The target is a DUF2958 domain-containing protein from Alphaproteobacteria.

Target sequence: MQLVTAEILERLKLNNATKEGDHAPVVKFFTPWANATWLIVDIDKDDEDMMFGLCDLGLGEPELGYVLLSDLEDIRGPDDQHIERDLHFRGEHPISVYAHEARRARRVVAGD

Starting nanobody, numbered sequentially along the chain: EVQLVESGGGLVQAGGSLRLSCVASGITVRITILAWYRQPPGNERDWVATILGRMTYYADSVKGRFTVSRDNAKNTLYLQMNSLEPEDTATYYCWDMVNDIWGQGTLVTVSS

Here is the predicted structure of the unmutated complex.
Amino acid sequence: MQLVTAEILERLKLNNATKEGDHAPVVKFFTPWANATWLIVDIDKDDEDMMFGLCDLGLGEPELGYVLLSDLEDIRGPDDQHIERDLHFRGEHPISVYAHEARRARRVVAGD
Amino acid sequence: EVQLVESGGGLVQAGGSLRLSCVASGITVRITILAWYRQPPGNERDWVATILGRMTYYADSVKGRFTVSRDNAKNTLYLQMNSLEPEDTATYYCWDMVNDIWGQGTLVTVSS
């Protein structure tokens, strides 16, 4: 599946234009075969590969940071599985709220 | 079959440097998520560093001293360890987080 659609890209760029703001995440990615989760807030306006968000690699250390879109698109799980976009995710809180809750829980809690 | 083989461990004086290698077979290192863990004597395995694509992530205890890198042509993961301290003494393991495969480990001993 396409991780970043044209609509998602535009929302991510708008958040990047006001980088100092505490934006809600636009999109959630996850590994269907494991426990990794990314809540993506923005993408660089000059580098559409450079994403910023809450990164949880399933190691108990969720952290705000950068991840590259093309790198996520390249990752392969067992049986040639791919990282997927959560089609039901809605960013209902600023990213700071998700990050605080994730640090306490030691994993991303995305209102599932 | 996926295999990971660590090498480069040994005895080193405090303040010294060492480079560990993890050679992968049966998997392409570019399309997986690789990590270094270490197990100090008599303790549990502790996370050290992770590489996902071109992004690297580090435990606080090693930030600024350790560098993880990958050579896709050699299908090899590296851990460059600088400014070593006796607390860095451990068996170091590489881990393929996607396939849940561990190497056999390489022992690093840092003497004071």

All structures and outcomes here are computed predictions, not laboratory measurements.

## Step 1: position 55

What does M55I do in the binder's CDR2 loop? Predicted binding is greatly improved. The starting design has no reliable placement, whereas this one docks with Ile55 against target Leu68. A branched, less flexible side chain may settle better on that leucine. This design becomes the template, the best so far and the basis for further swaps.

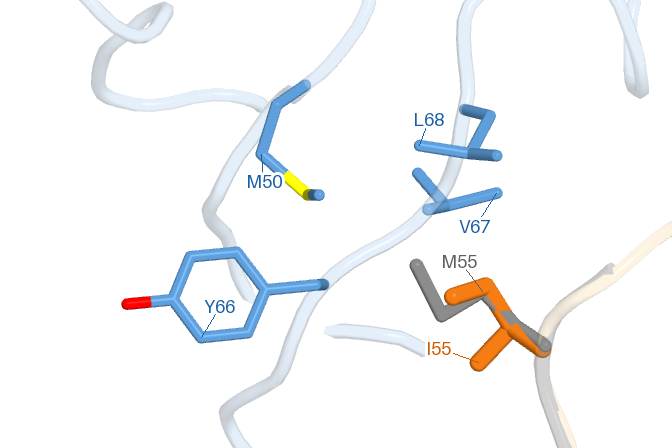
M55I near target Tyr66, Val67 and Leu68, with the old side chain gray, the new one orange and the target blue. Dashes in these pictures mark polar contacts in a single prediction; the text follows the consensus of the predictions, so the two can differ.

## Step 2: position 98

How does V98N fare in CDR3? It is predicted to strengthen binding. Valine touched target Trp33 and Gly77; asparagine keeps the tryptophan contact and hydrogen-bonds to the Arg76 backbone. An amide probably suits this loop because it offers the backbone a polar partner. Asn98 joins the template.

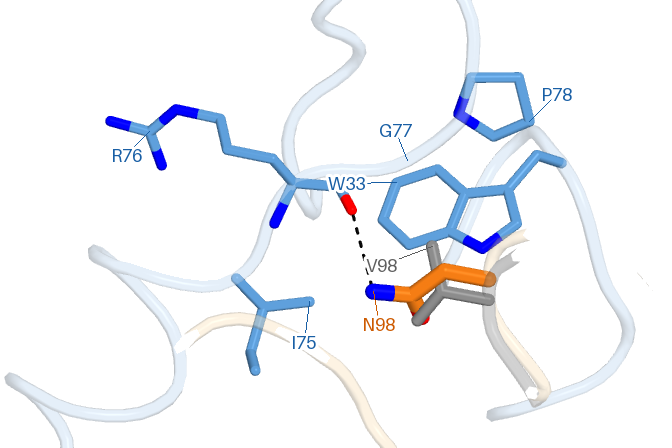
V98N beside target Trp33, Arg76 and Gly77.

## Step 3: position 53

What happens when G53P stiffens CDR2? Predicted binding is sharply reduced. Glycine only grazed target Asp71, and proline rests on Asp71 and Ile75. But binder Leu52 leaves target Trp38 and Leu72, and binder Arg30 gives up its salt bridge to target Asp74, which binder Arg54 takes over. The rearrangement may cost more than proline adds, and the template stands.

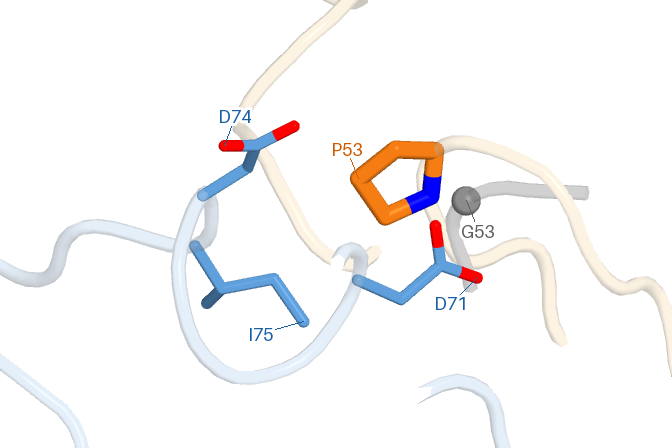
G53P with target Asp71, Asp74 and Ile75.

## Step 4: positions 31, 53 and 97

And if G53P comes with I31T in CDR1 and M97Y in CDR3? Predicted binding is improved. Thr31 keeps isoleucine's contacts with target Asp74 and Arg76, and Pro53 again meets Asp71 and Ile75. Where methionine barely reached the target, Tyr97 lies against Ala34, Leu57 and Leu59 and hydrogen-bonds to the Leu57 backbone.

No single swap can take the credit, but proline's effect evidently depends on its company. All three enter the template.

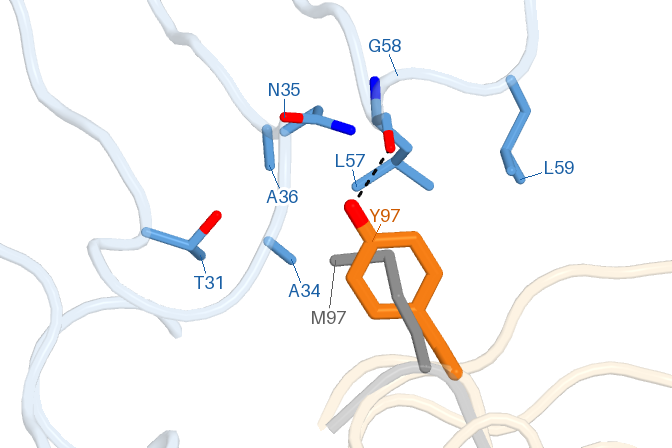
M97Y among target Ala34, Leu57 and Leu59.

## Step 5: positions 31, 52 and 57

What comes of the larger rings of T31H, L52F and Y57W? Together they are predicted to weaken binding greatly. His31 hydrogen-bonds to the target's Asp74 backbone and Trp57 reaches Cys55, Glu63 and Gly65, but Phe52 loses leucine's contact with Ile75. The binder shifts, perhaps to accommodate the bulk, and the swaps are dropped.

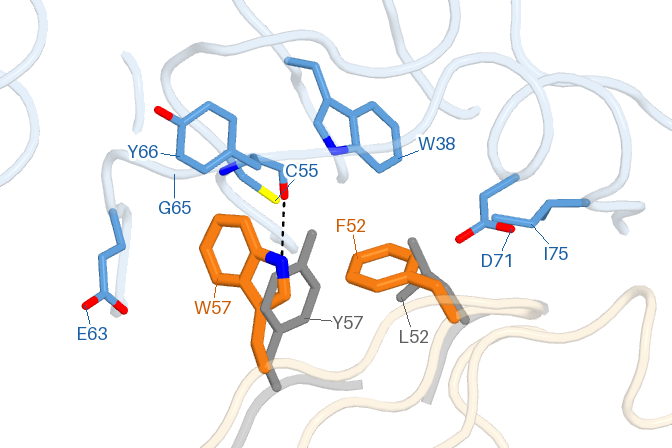
Y57W and L52F near target Cys55, Tyr66, Asp71 and Ile75.

## Step 6: positions 33, 54 and 98

Where do I33G, R54N and N98R lead? Predicted binding is greatly reduced, with no dependable docking left. In the template, Ile33 touches target Ile75, Arg54 forms salt bridges with Asp71 and Asp74, and Asn98 hydrogen-bonds to Trp33 and Arg76. Disturbing any of these could be responsible.

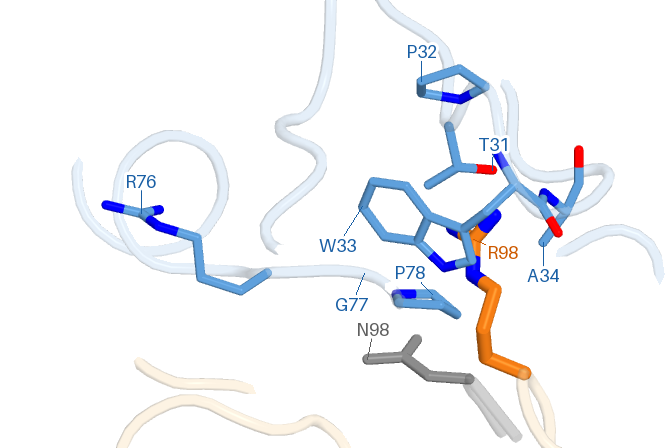
N98R overlaid on the template's pose, near target Trp33 and Arg76.

## Step 7: positions 33, 52 and 54

What about I33W, L52F and R54K? This trio is predicted to weaken binding severely, and the pose becomes uncertain. Lysine retains the charge but may not reproduce arginine's hydrogen bonds around target Ser70 and Asp71. The two aromatic rings could equally be crowding target Ile75.

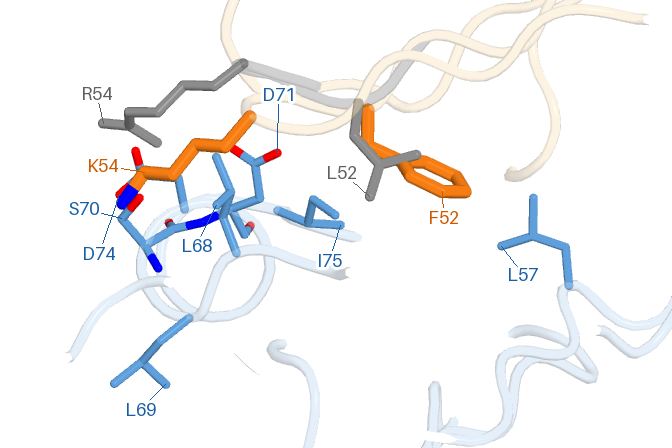
R54K and L52F superimposed on the template's pose, near target Asp71, Asp74 and Ile75.

## Step 8: position 53

How does the template respond to P53A? Predicted binding is sharply reduced, and the binder has no convincing placement. Alanine lacks the ring that rested on target Asp71 and Ile75. In this background, proline may also hold CDR2 in a useful shape.

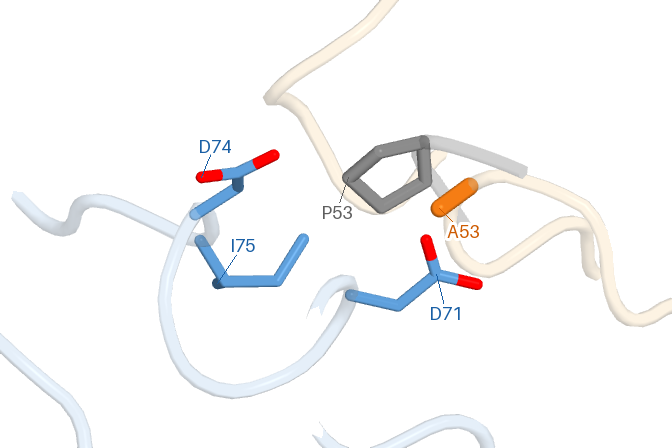
P53A beside target Asp71, Asp74 and Ile75.

## Step 9: position 52

Does L52I, a swap between isomers, matter? It is predicted to weaken binding greatly. The side chain trades target Asp71 and Ile75 for Trp38 and Leu57. Binder Arg30 regains its salt bridge, but the backbone of binder Ile55 loses a hydrogen bond to target Asp71. Branching nearer the backbone may reposition the loop.

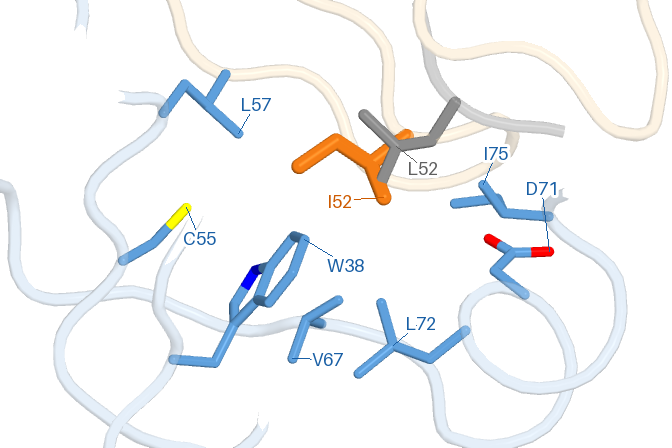
L52I among target Trp38, Leu57, Asp71 and Ile75.

## Step 10: position 97

What does the smaller ring of Y97H do? Predicted binding is reduced. Histidine preserves the hydrogen bond to the target's Leu57 backbone but loses the packing against Ala34, Leu57 and Leu59. That nonpolar contact therefore seems to matter in its own right.

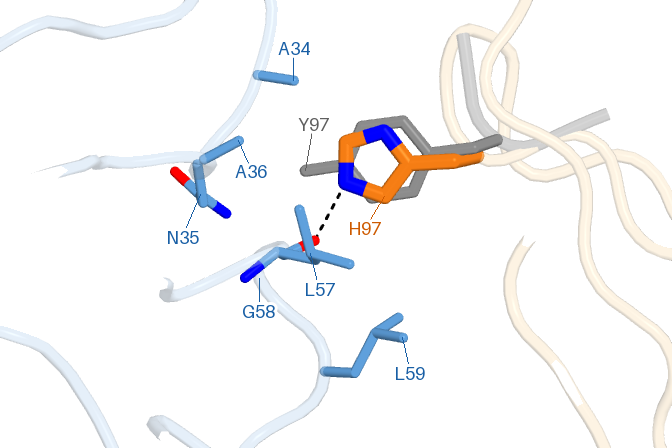
Y97H near target Ala34, Leu57 and Leu59.

## Step 11: position 97 again

And Y97V, with no ring at all? Here predicted binding is greatly reduced. Valine touches only target Leu59 and has no side-chain group for hydrogen bonding. Taken with histidine, this suggests that tyrosine supplies both a broad surface and a polar anchor.

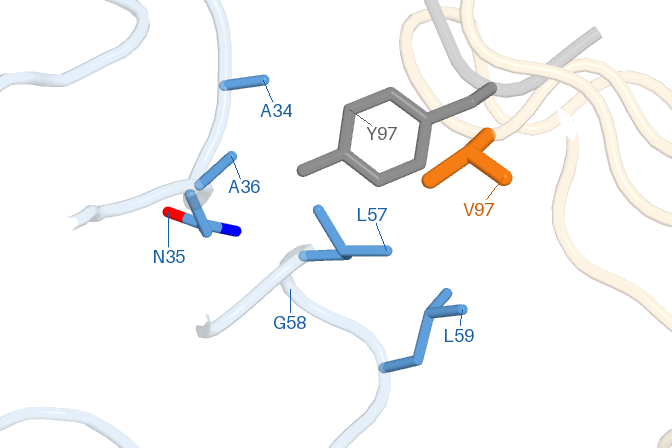
Y97V near target Ala34, Leu57 and Leu59.

## Step 12: position 31

What follows from adding a positive charge with T31K? The swap is predicted to weaken binding. The backbone hydrogen bond to target Arg76 survives, but threonine's packing against Asp74 and Arg76 goes, and lysine forms no salt bridge with the aspartate. A compact side chain seems to fit better.

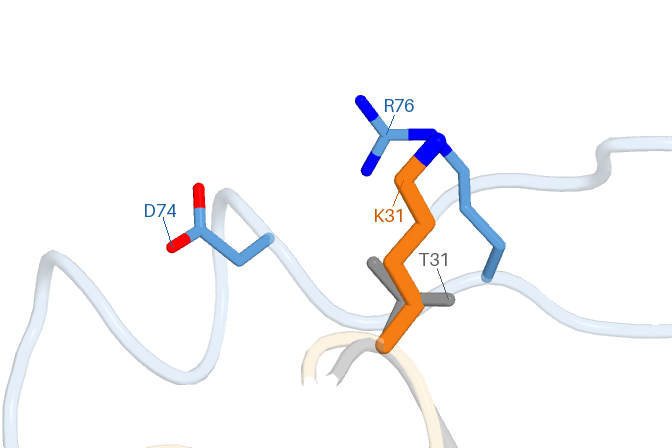
T31K with target Asp74 and Arg76.

## Step 13: positions 31, 54 and 99

How do T31S, R54N and N99Q fare? Predicted binding is severely reduced, leaving no trustworthy pose. Asn99 only brushed target Pro78, so losing Arg54's salt bridges or trimming Thr31 looks more consequential, though the swaps cannot be separated.

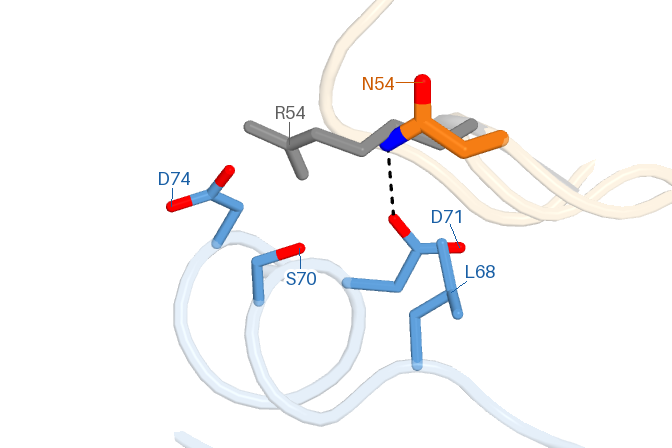
R54N near target Leu68, Ser70, Asp71 and Asp74.

## Step 14: position 33

What is the effect of I33S in CDR1? It is predicted to weaken binding greatly, and the docking is no longer reliable. Small, polar serine probably cannot replace isoleucine's hydrophobic contact with target Ile75.

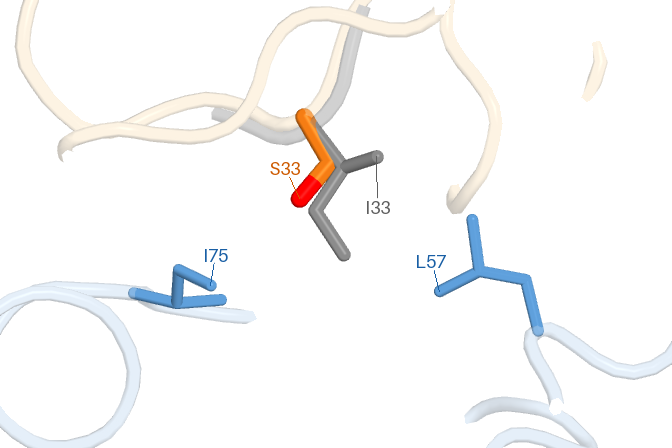
I33S placed on the template's pose, near target Leu57 and Ile75.

## Step 15: position 57

What does Y57L change in CDR2? Predicted binding is sharply reduced, with no credible placement. Tyrosine hydrogen-bonded to the backbone of target Tyr66. Leucine's side chain cannot do that, although the missing ring may matter too.

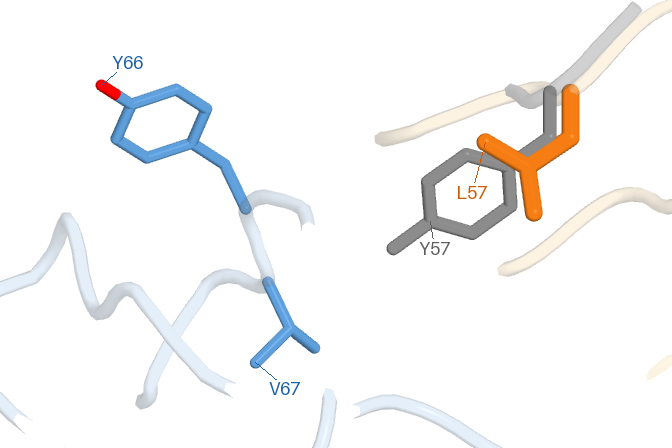
Y57L beside target Tyr66 and Val67.

## Step 16: position 55

Does removing one carbon with I55V register? Yes, predicted binding is reduced. Valine still touches target Leu68 and keeps the backbone hydrogen bond to Asp71, so the contacts offer no clear explanation. It may simply cover the leucine less fully.

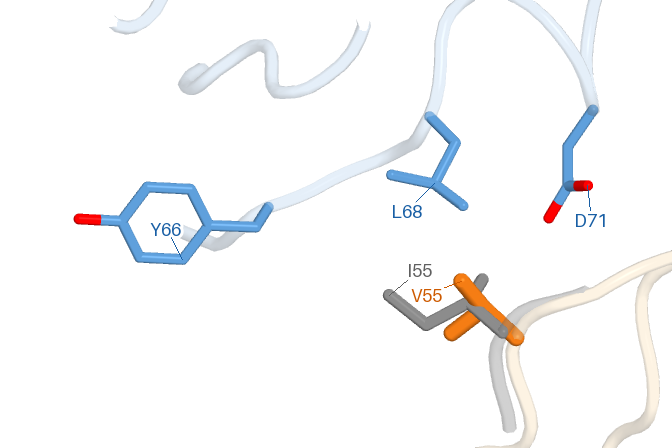
I55V with target Tyr66, Leu68 and Asp71.

## Step 17: positions 31, 54 and 98

What results from T31E, R54W and N98V? The combination is predicted to weaken binding severely, and no dependable pose emerges. It adds negative charge near target Asp74, removes the arginine that paired with it, and deletes the amide that bonded to Trp33 and Arg76. Each could contribute.

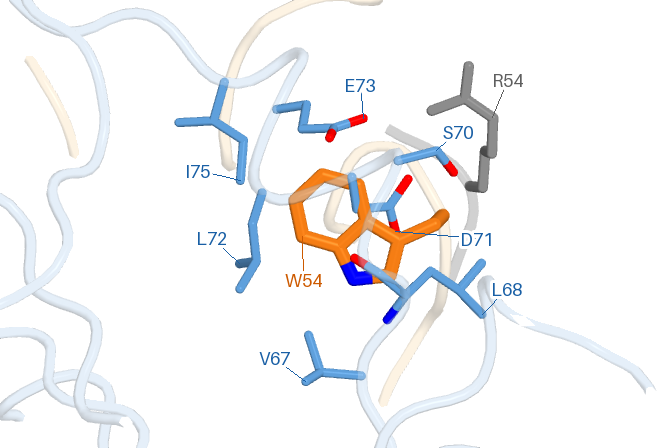
R54W overlaid on the template's pose, near target Leu68, Ser70 and Asp71.

## Step 18: position 33

How about the conservative swap I33V? Predicted binding is greatly reduced. Valine still meets target Ile75, so the contacts do not account for the drop. Together with serine, it suggests that isoleucine's full size matters here.

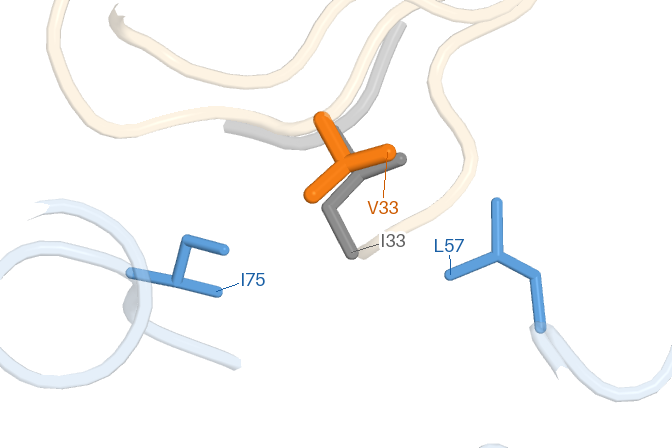
I33V beside target Leu57 and Ile75.

## Step 19: positions 52, 54 and 57

What do L52G, R54Y and Y57W do together? They are predicted to weaken binding greatly, leaving the placement uncertain. Glycine removes the side chain that touched target Asp71 and Ile75, and tyrosine cannot form Arg54's salt bridges. Trp57's share is unknown, and the template is kept.

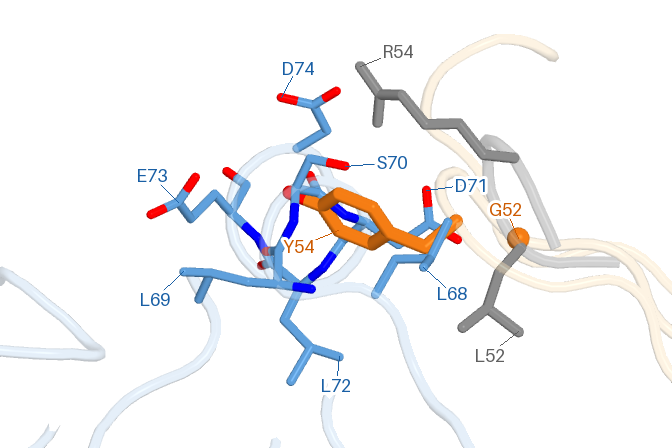
R54Y and L52G superimposed on the template's pose, near target Ser70, Asp71 and Asp74.

## What this target wants

The best design is the one from step 4, carrying I31T, G53P, M55I, M97Y and V98N. Its modelled interface is confident, and its predicted binding is greatly improved over the start.

Final sequence: EVQLVESGGGLVQAGGSLRLSCVASGITVRTTILAWYRQPPGNERDWVATILPRITYYADSVKGRFTVSRDNAKNTLYLQMNSLEPEDTATYYCWDYNNDIWGQGTLVTVSS

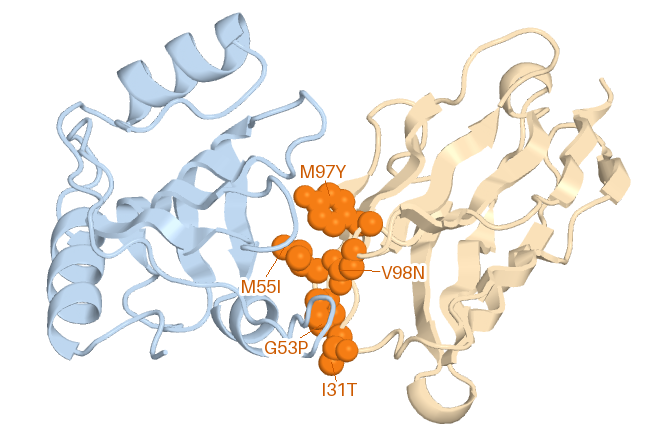
The final complex, with the target pale blue, the binder pale orange and the side chains changed from the start as orange spheres.

The predictions favor closely fitted nonpolar side chains: binder Ile33, Leu52 and Pro53 around target Ile75, and binder Ile55 on target Leu68. Proline is favored only in the context of Thr31 and Tyr97. On the target's Leu57 and Leu59, supported by binder Thr50 and Trp95, they favor Tyr97, a large ring that can also hydrogen-bond.

They also favor polar partners for the target's backbone: binder Tyr57 at target Tyr66, and binder Asn98 and the backbone of compact Thr31 at target Arg76. Binder Arg54 answers the target's acidic Asp71 and Asp74, though it was never swapped alone.

The models argue against shortening positions 33, 55 or 97, placing lysine at 31 or leucine at 57, and adding several bulky rings at once. Even a near match such as isoleucine for Leu52 is best avoided, since on this surface shape appears to count as much as chemistry.